# Fitting a nanobody to Ta1429

The surface this nanobody covers on Ta1429, a UPF0159 protein from Thermoplasma acidophilum, is mostly helical. Helices from distant parts of the sequence meet there, beside a bit of strand and a loop near the N-terminus.

Target sequence: EKVRLIKYSNEREEMQKVLALLMYPFAEDASGIISRIKAMELSEASAILERIRDLRKNRRMKVGRPFEAVNYVFEVTTNYGAFRDLQRHRFLSIVRKPLTVSYGFDVPPIIAKMPDLSEEYAEAMKDAERVYRIIKERYGAWIAQYAVPFAYRYPVVFTTNLAEATYFIELRSTPQAHFDLRDIAIRMYNEIKSVHPSLAGIIKFV

Starting nanobody: QVQLVESGGALVQPGGSLRLSCAASGFTFSDYQMRWYRQAPGKEREWVAAISYEGGSTAYEDSVKGRFTISRDDARNTVYLQMNSLKPEDTAVYYCAKEGDYTGDTYEFDSWGQGTQVTVSS

The predicted pose of the binder on its target:
Amino acid sequence: EKVRLIKYSNEREEMQKVLALLMYPFAEDASGIISRIKAMELSEASAILERIRDLRKNRRMKVGRPFEAVNYVFEVTTNYGAFRDLQRHRFLSIVRKPLTVSYGFDVPPIIAKMPDLSEEYAEAMKDAERVYRIIKERYGAWIAQYAVPFAYRYPVVFTTNLAEATYFIELRSTPQAHFDLRDIAIRMYNEIKSVHPSLAGIIKFV
Amino acid sequence: QVQLVESGGALVQPGGSLRLSCAASGFTFSDYQMRWYRQAPGKEREWVAAISYEGGSTAYEDSVKGRFTISRDDARNTVYLQMNSLKPEDTAVYYCAKEGDYTGDTYEFDSWGQGTQVTVSS
Repeated sequence: EKVRLIKYSNEREEMQKVLALLMYPFAEDASGIISRIKAMELSEASAILERIRDLRKNRRMKVGRPFEAVNYVFEVTTNYGAFRDLQRHRFLSIVRKPLTVSYGFDVPPIIAKMPDLSEEYAEAMKDAERVYRIIKERYGAWIAQYAVPFAYRYPVVFTTNLAEATYFIELRSTPQAHFDLRDIAIRMYNEIKSVHPSLAGIIKFV
Repeated sequence: QVQLVESGGALVQPGGSLRLSCAASGFTFSDYQMRWYRQAPGKEREWVAAISYEGGSTAYEDSVKGRFTISRDDARNTVYLQMNSLKPEDTAVYYCAKEGDYTGDTYEFDSWGQGTQVTVSS
């Protein structure tokens, strides 16, 4: 899978954390807020989130620090070029494997439509793979990485929170974003919607 | 033990409608988000729809939004998928899924049913 959500907490707990942090500045004490939030029905909680969503007039308006409390771990398998652009975003942590030829490579759509060029592209990738394997056998995987073309894929695991994920998704889902990044952003959005249908409502500019 | 049993899959004409049901047991149904997934031959399983605990919020994959409706009946421990304006590309085995148990920071696998076949063809 190109984008996989591998860690999240259930939505009730995440909702309660966000609401507690949203309401804390207006409360006399934290324990009173926690009791009120535990008694709050989802319909009331969702209405608060919808109000916050409506106040955001454009994608430059951040969702706010309370949403940093909702954490996700994603695994993204994409080509190295797209990964370099992904690194420009402020994620909590990034863990990656060495570059390898094991996950296949991407063929740009314009090349895929031209049979002769597509064949030449595939031959070039086979040549790079052969060089990679020779270097890996003789000098190890770390050095062999330098023979891997940018079109090859590899998995990256990173952590983020809902505030940063919202920023990334809203920035990179636009038509101006590189197609690989836009695809990753839309897939991340779908993963968040699938596990957090209420909280995903804060992601407005998709 | 968690059990999820899907039913209602059938052969239908394009443009037709179908309602899937998923009977759940072995857990406190109202506490958990429920989801529908589907898998077409030769494709990866894909998310279709989700409904929050207590039923207050729903979310849909873009290709089914406006055509499919997820709902739940917590008194009967059942989640439904109403599918309207069916297209050939909706042909798949449909799976009901229960949100994994809360465990904090560790990844949990969802529980799955056995699936029900939906075929849309003329």

All structures and binding outcomes here are computed, not measured. Residues are numbered sequentially along each chain, not by an antibody scheme.

## Design 1: G104W+D105G+T106D

Against the target, G104W+D105G+T106D probably makes for a worse predicted binder than the start. The mutations put a bulky indole into CDR3 and shift an acid along by one position. Neither nanobody docks convincingly, so no contacts explain the difference, and the start is kept.

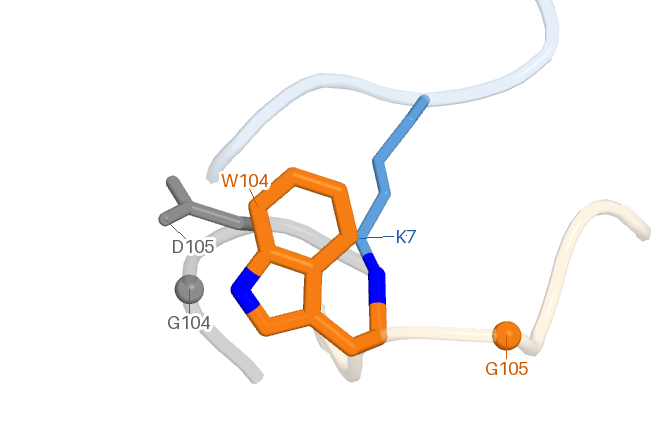
G104W and D105G near target Lys7, with the old binder laid onto the new pose, old side chains gray, new ones orange and target residues blue. Throughout, dashed lines are the polar contacts of just the one model drawn; only those that persist from model to model count as bonds in the text.

## Design 2: Y53W+S57H+D105Q

In the Y53W+S57H+D105Q variant, predicted recognition of the target is probably poorer than at the start. Two CDR2 side chains grow and CDR3 loses a charge, but the binding mode stays uncertain. The mutations are dropped.

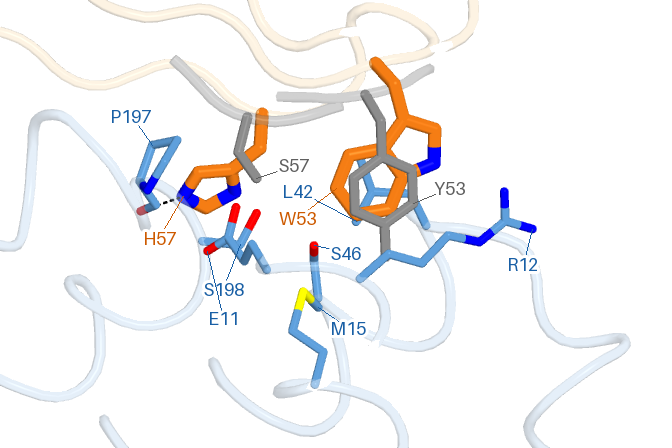
S57H and Y53W with target Glu11, Arg12, Leu42, Ser46, Pro197 and Ser198.

## Design 3: T103V+G104W+D105G

The likely effect of T103V+G104W+D105G is that modelled binding gets weaker, though this is not certain. CDR3 becomes more hydrophobic without finding a definite place on the target, and the start remains the best design so far.

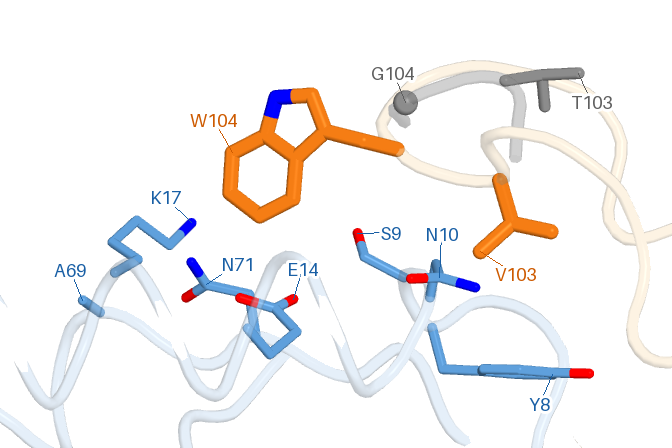
G104W and T103V with target residues including Tyr8, Ser9, Asn10 and Glu14.

## Design 4: E54K+Y107T+D110R

The computed outcome of E54K+Y107T+D110R for engagement of the target is probably a loss. An acid in CDR2 and another in CDR3 turn basic, and CDR3 gives up a ring. Without a trustworthy complex the cause stays open, and the start is kept.

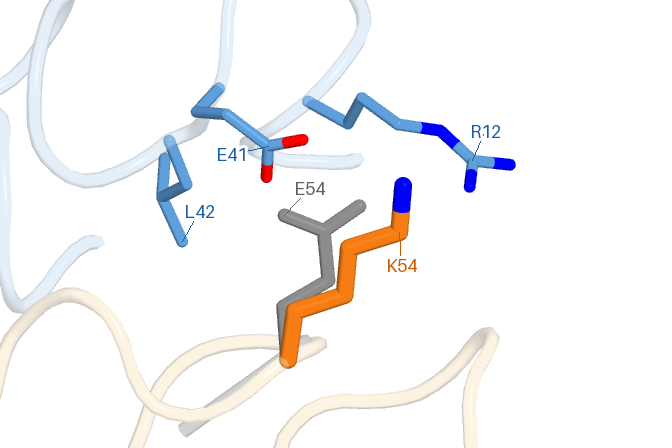
E54K with target Arg12, Glu41 and Leu42.

## Design 5: T103V+G104Y+D105G+T106S

For T103V+G104Y+D105G+T106S, the model expects binding to rise sharply over the start. The nanobody now has a defined pose. Its Tyr107 lies against target Ser9 and Asn10, while its Gln33 and Arg35 hydrogen-bond to the backbone of target Val195 and Ser194, respectively.

The mutated CDR3 residues themselves do little: Gly105 grazes target Lys7, and the others make no lasting contact. The benefit may come through loop shape, and no single mutation can take the credit. All four are carried forward.

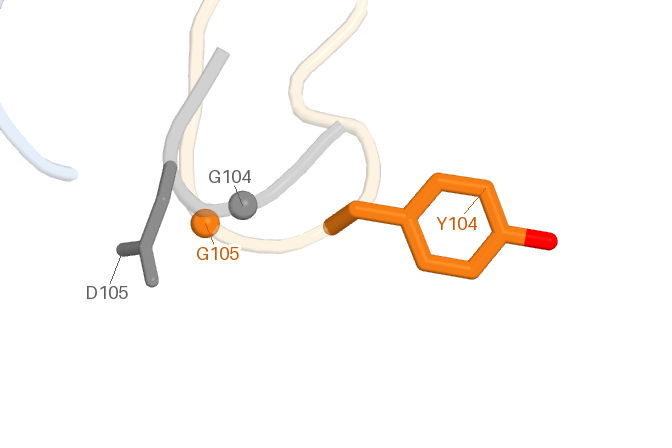
D105G and G104Y, with the old binder laid onto the new pose and no target residue close enough to draw.

## Design 6: Y104W+E108Y+F109E

Y104W+E108Y+F109E is flagged for a predicted affinity loss against design 5. In CDR3, Trp104 now rests on target Lys7, and Tyr108 contacts target Leu5, Ile6 and Tyr8, with a hydrogen bond to the Leu5 backbone. Their predecessors had no steady partners, and binder position 109 still has none.

However, binder Tyr107 loses its packing on target Ser9 and Asn10 and its hydrogen bond to Asn10. The new contacts appear not to repay that loss, and design 5 stays.

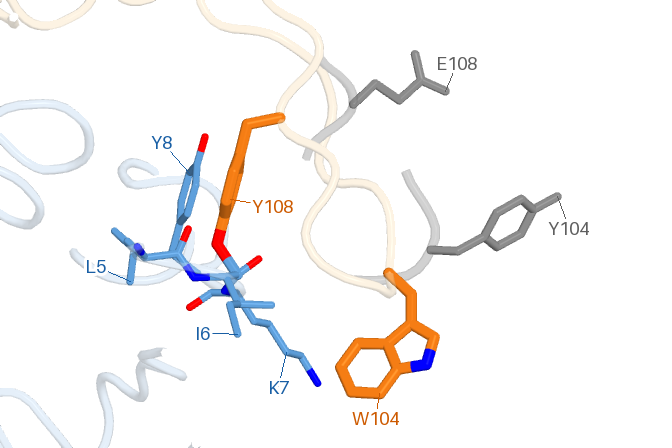
E108Y and Y104W with target Leu5 through Tyr8, the old binder laid onto the new pose.

## Design 7: G56S+Y104W

G56S+Y104W makes for a far worse predicted binder than design 5 and is dropped. Neither Gly56 in CDR2 nor Tyr104 in CDR3 holds the target steadily, yet replacing them leaves no reliable pose. The contacts do not explain this.

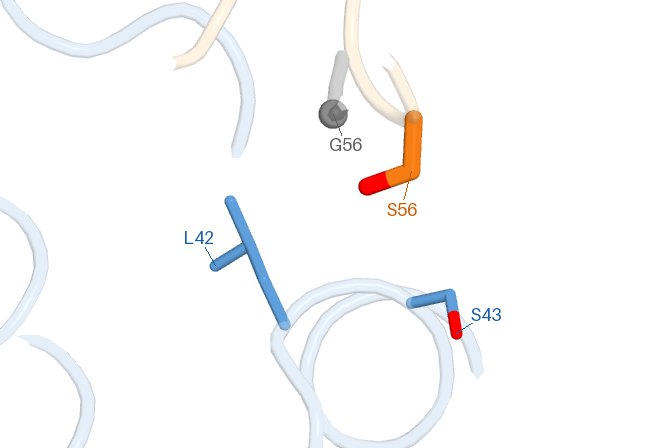
G56S with target Leu42 and Ser43.

## Design 8: Y104W+F109Y

In the Y104W+F109Y variant, modelled recognition is far poorer, so design 5 stays. Again, neither original residue has a steady target contact, and again the pose dissolves. Every design with binder Trp104 has so far fared worse or probably worse, which casts suspicion on the indole, although it has always come with other mutations.

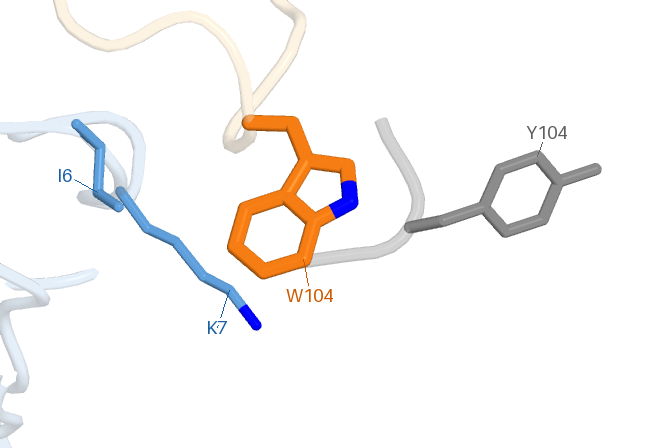
Y104W with target Ile6 and Lys7, the old binder laid onto the new pose.

## Design 9: R35T

The expected effect of R35T is that binding gets much weaker than in design 5. Arg35 in CDR1 lies against target Ser194 and Val195 and hydrogen-bonds to the Ser194 backbone. With threonine, the nanobody no longer docks convincingly.

Arginine's long reach and hydrogen-bond donors suit backbone carbonyls near the end of a helix, and threonine is presumably too short. Arg35 is kept.

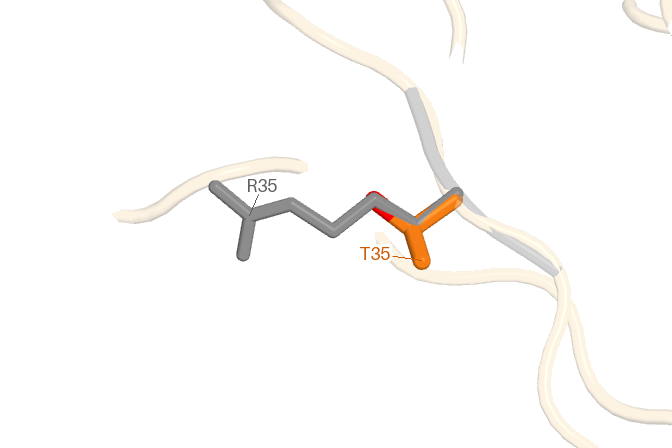
R35T, with the old binder laid onto the new pose and no target residue close enough to draw.

## Design 10: Q33R

The predicted outcome of Q33R for engagement of the target is an improvement on design 5. This CDR1 position keeps its hydrogen bond to the backbone of target Val195, while its packing moves from target Pro197 to Val195. A positively charged donor may suit that helix end better than an amide.

The wider interface adjusts too. Binder Glu44, Glu99 and Tyr102 gain contacts with target Lys2, Tyr8 and Glu13, respectively. Binder Tyr53 and Ser57 lose hydrogen bonds to target Asn10 and Ser46, and binder Arg35 leaves target Val195. This becomes the best design so far.

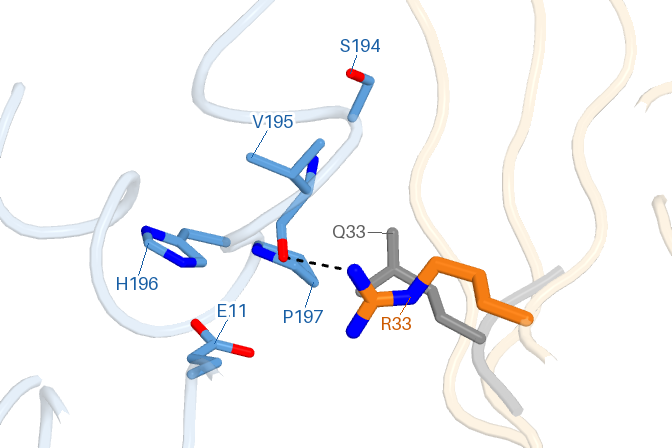
Q33R with target Glu11 and Ser194 through Pro197.

## Design 11: R33F+A59M+G105N

For R33F+A59M+G105N, the model expects binding to fall steeply from design 10. No dependable pose remains, and any of the three could be responsible. A phenyl ring cannot reproduce the hydrogen bond from binder Arg33 to target Val195. Methionine may crowd the spot where CDR2's Ala59 brushes target Lys193 and Pro197. Asparagine may distort CDR3 where the Gly105 backbone bonds to target Ser9. All three are dropped.

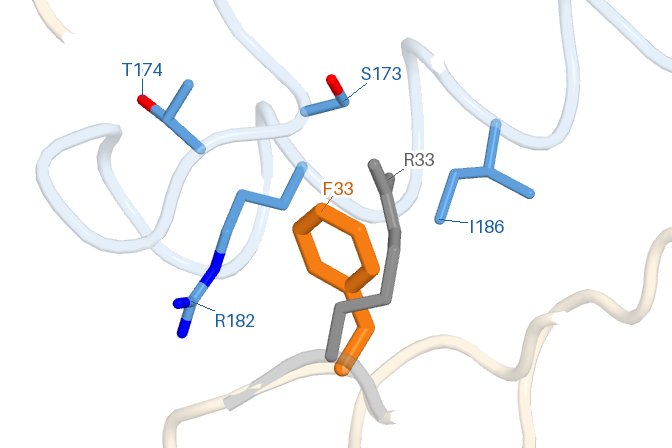
R33F with target Ser173, Thr174, Arg182 and Ile186, the old binder laid onto the new pose.

## Design 12: S57Y+Y104K

S57Y+Y104K is flagged for a large predicted affinity loss, and design 10 stays. Neither binder Ser57 nor Tyr104 has a steady target contact beforehand, so lost interactions do not explain why the pose becomes uncertain. A tyrosine may simply be too large at that point in CDR2.

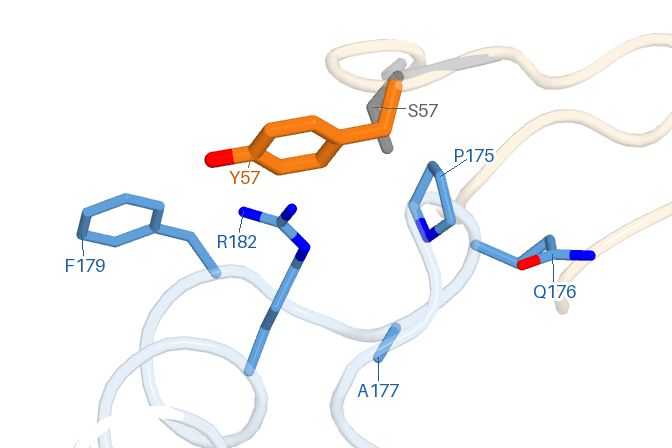
S57Y with target Pro175, Gln176, Ala177, Phe179 and Arg182, the old binder laid onto the new pose.

## Design 13: D31E+R33K+A50T+Y104K

Against the target, D31E+R33K+A50T+Y104K makes for a better predicted binder than design 10. Binder Lys33 gives up arginine's contacts with target Val195, forming a salt bridge with target Glu11 and packing against Glu11 and Pro197. In CDR2, Ala50 only skims target Ser194, whereas Thr50 hydrogen-bonds to its backbone and sits against both Ser194 and Pro197. Threonine's hydroxyl and methyl plausibly suit this partly polar patch.

Elsewhere, binder Tyr53 meets target Leu42, binder Ser57 meets target Pro197, and binder Gly55 pairs backbones with target Ser43. Binder Arg35 loses a hydrogen bond to target Tyr8, and binder Glu44 loses contacts at the target's N-terminus.

Binder Glu31 and Lys104, like their predecessors, have no steady partners, which points toward positions 33 and 50 without isolating either. That Lys104 is tolerated here also suggests Tyr57 is the trouble in design 12. All four mutations are carried forward.

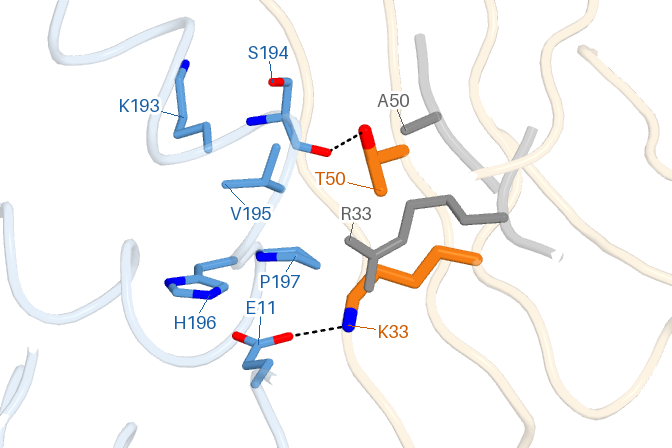
R33K and A50T with target Glu11 and Lys193 through Pro197.

## Design 14: Y53F

The likely effect of Y53F is that modelled binding gets neither much stronger nor much weaker. Without its hydroxyl, the CDR2 ring leaves target Leu42. Binder Gly55 loses its bond to target Ser43, and binder Lys33 and Ser57 lose packing on target Glu11 and Ser198.

In exchange, binder Arg45 and Glu54 form salt bridges with target Glu1 and Arg12, and binder Arg35 regains target Tyr8. The changes seem to cancel, and design 13 stays.

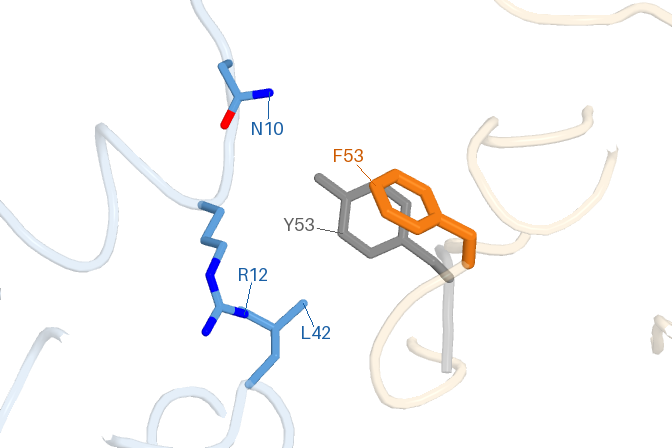
Y53F with target Asn10, Arg12 and Leu42.

## Design 15: E31D+Y53W

The computed outcome of E31D+Y53W for engagement of the target is a loss against design 13. Binder position 31 still has no steady contact, while Trp53 keeps target Leu42 and adds Arg12. Other gains include a salt bridge from binder Glu54 to target Arg12.

However, binder Arg35 and Thr50 both lose their packing on target Ser194, as binder Lys33 does on target Glu11. The larger ring may lever the nanobody away from these central contacts. Both mutations are dropped.

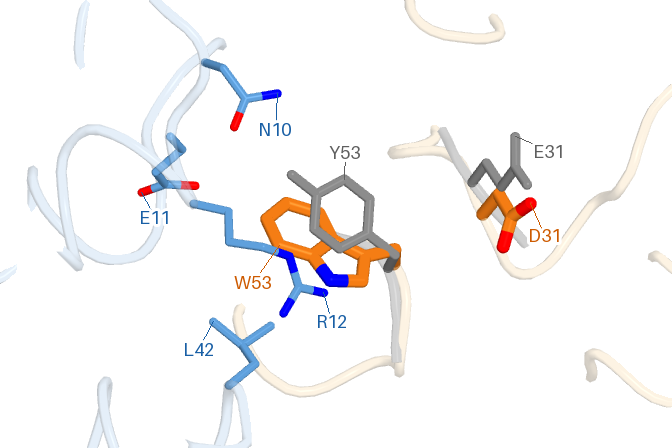
Y53W and E31D with target Asn10, Glu11, Arg12 and Leu42.

## The best design and what the target wants

Design 13 is the best overall, with a confidently modelled interface and far better predicted binding than the start. It differs from the start by D31E+Q33K+A50T+T103V+G104K+D105G+T106S.

Final nanobody: QVQLVESGGALVQPGGSLRLSCAASGFTFSEYKMRWYRQAPGKEREWVATISYEGGSTAYEDSVKGRFTISRDDARNTVYLQMNSLKPEDTAVYYCAKEGDYVKGSYEFDSWGQGTQVTVSS

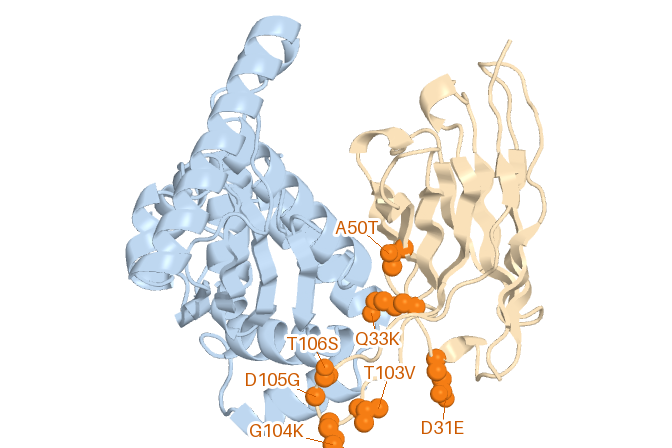
The whole final complex, with the target pale blue, the binder pale orange and side chains that differ from the start as orange spheres.

The predictions favor a binder that grips the target from Lys193 to Ser198. That calls for arginine at binder position 35 and, less certainly, threonine at 50, both bonding to the backbone of target Ser194. Position 33 favors a long basic side chain that can reach target Val195 or Glu11. The framework helps, with Trp47 against target Asn190, Lys193 and Ser194, and Tyr60 and Asp62 holding target Lys193.

On the flanks, the favored model places binder Tyr102 and Tyr107 on the target loop around Ser9 and Asn10. At binder position 53, tyrosine and phenylalanine do about equally well. Small residues at 57 and 59 appear to fit best against target Pro197.

The predictions argue most clearly against shortening binder Arg35 to threonine. Combined mutations also warn against phenylalanine at 33, bulk at 57 or 59, and tryptophan at 53 or 104. New contacts at the edge are not favored when they cost the packing on target Ser194 or the hold on target Ser9 and Asn10.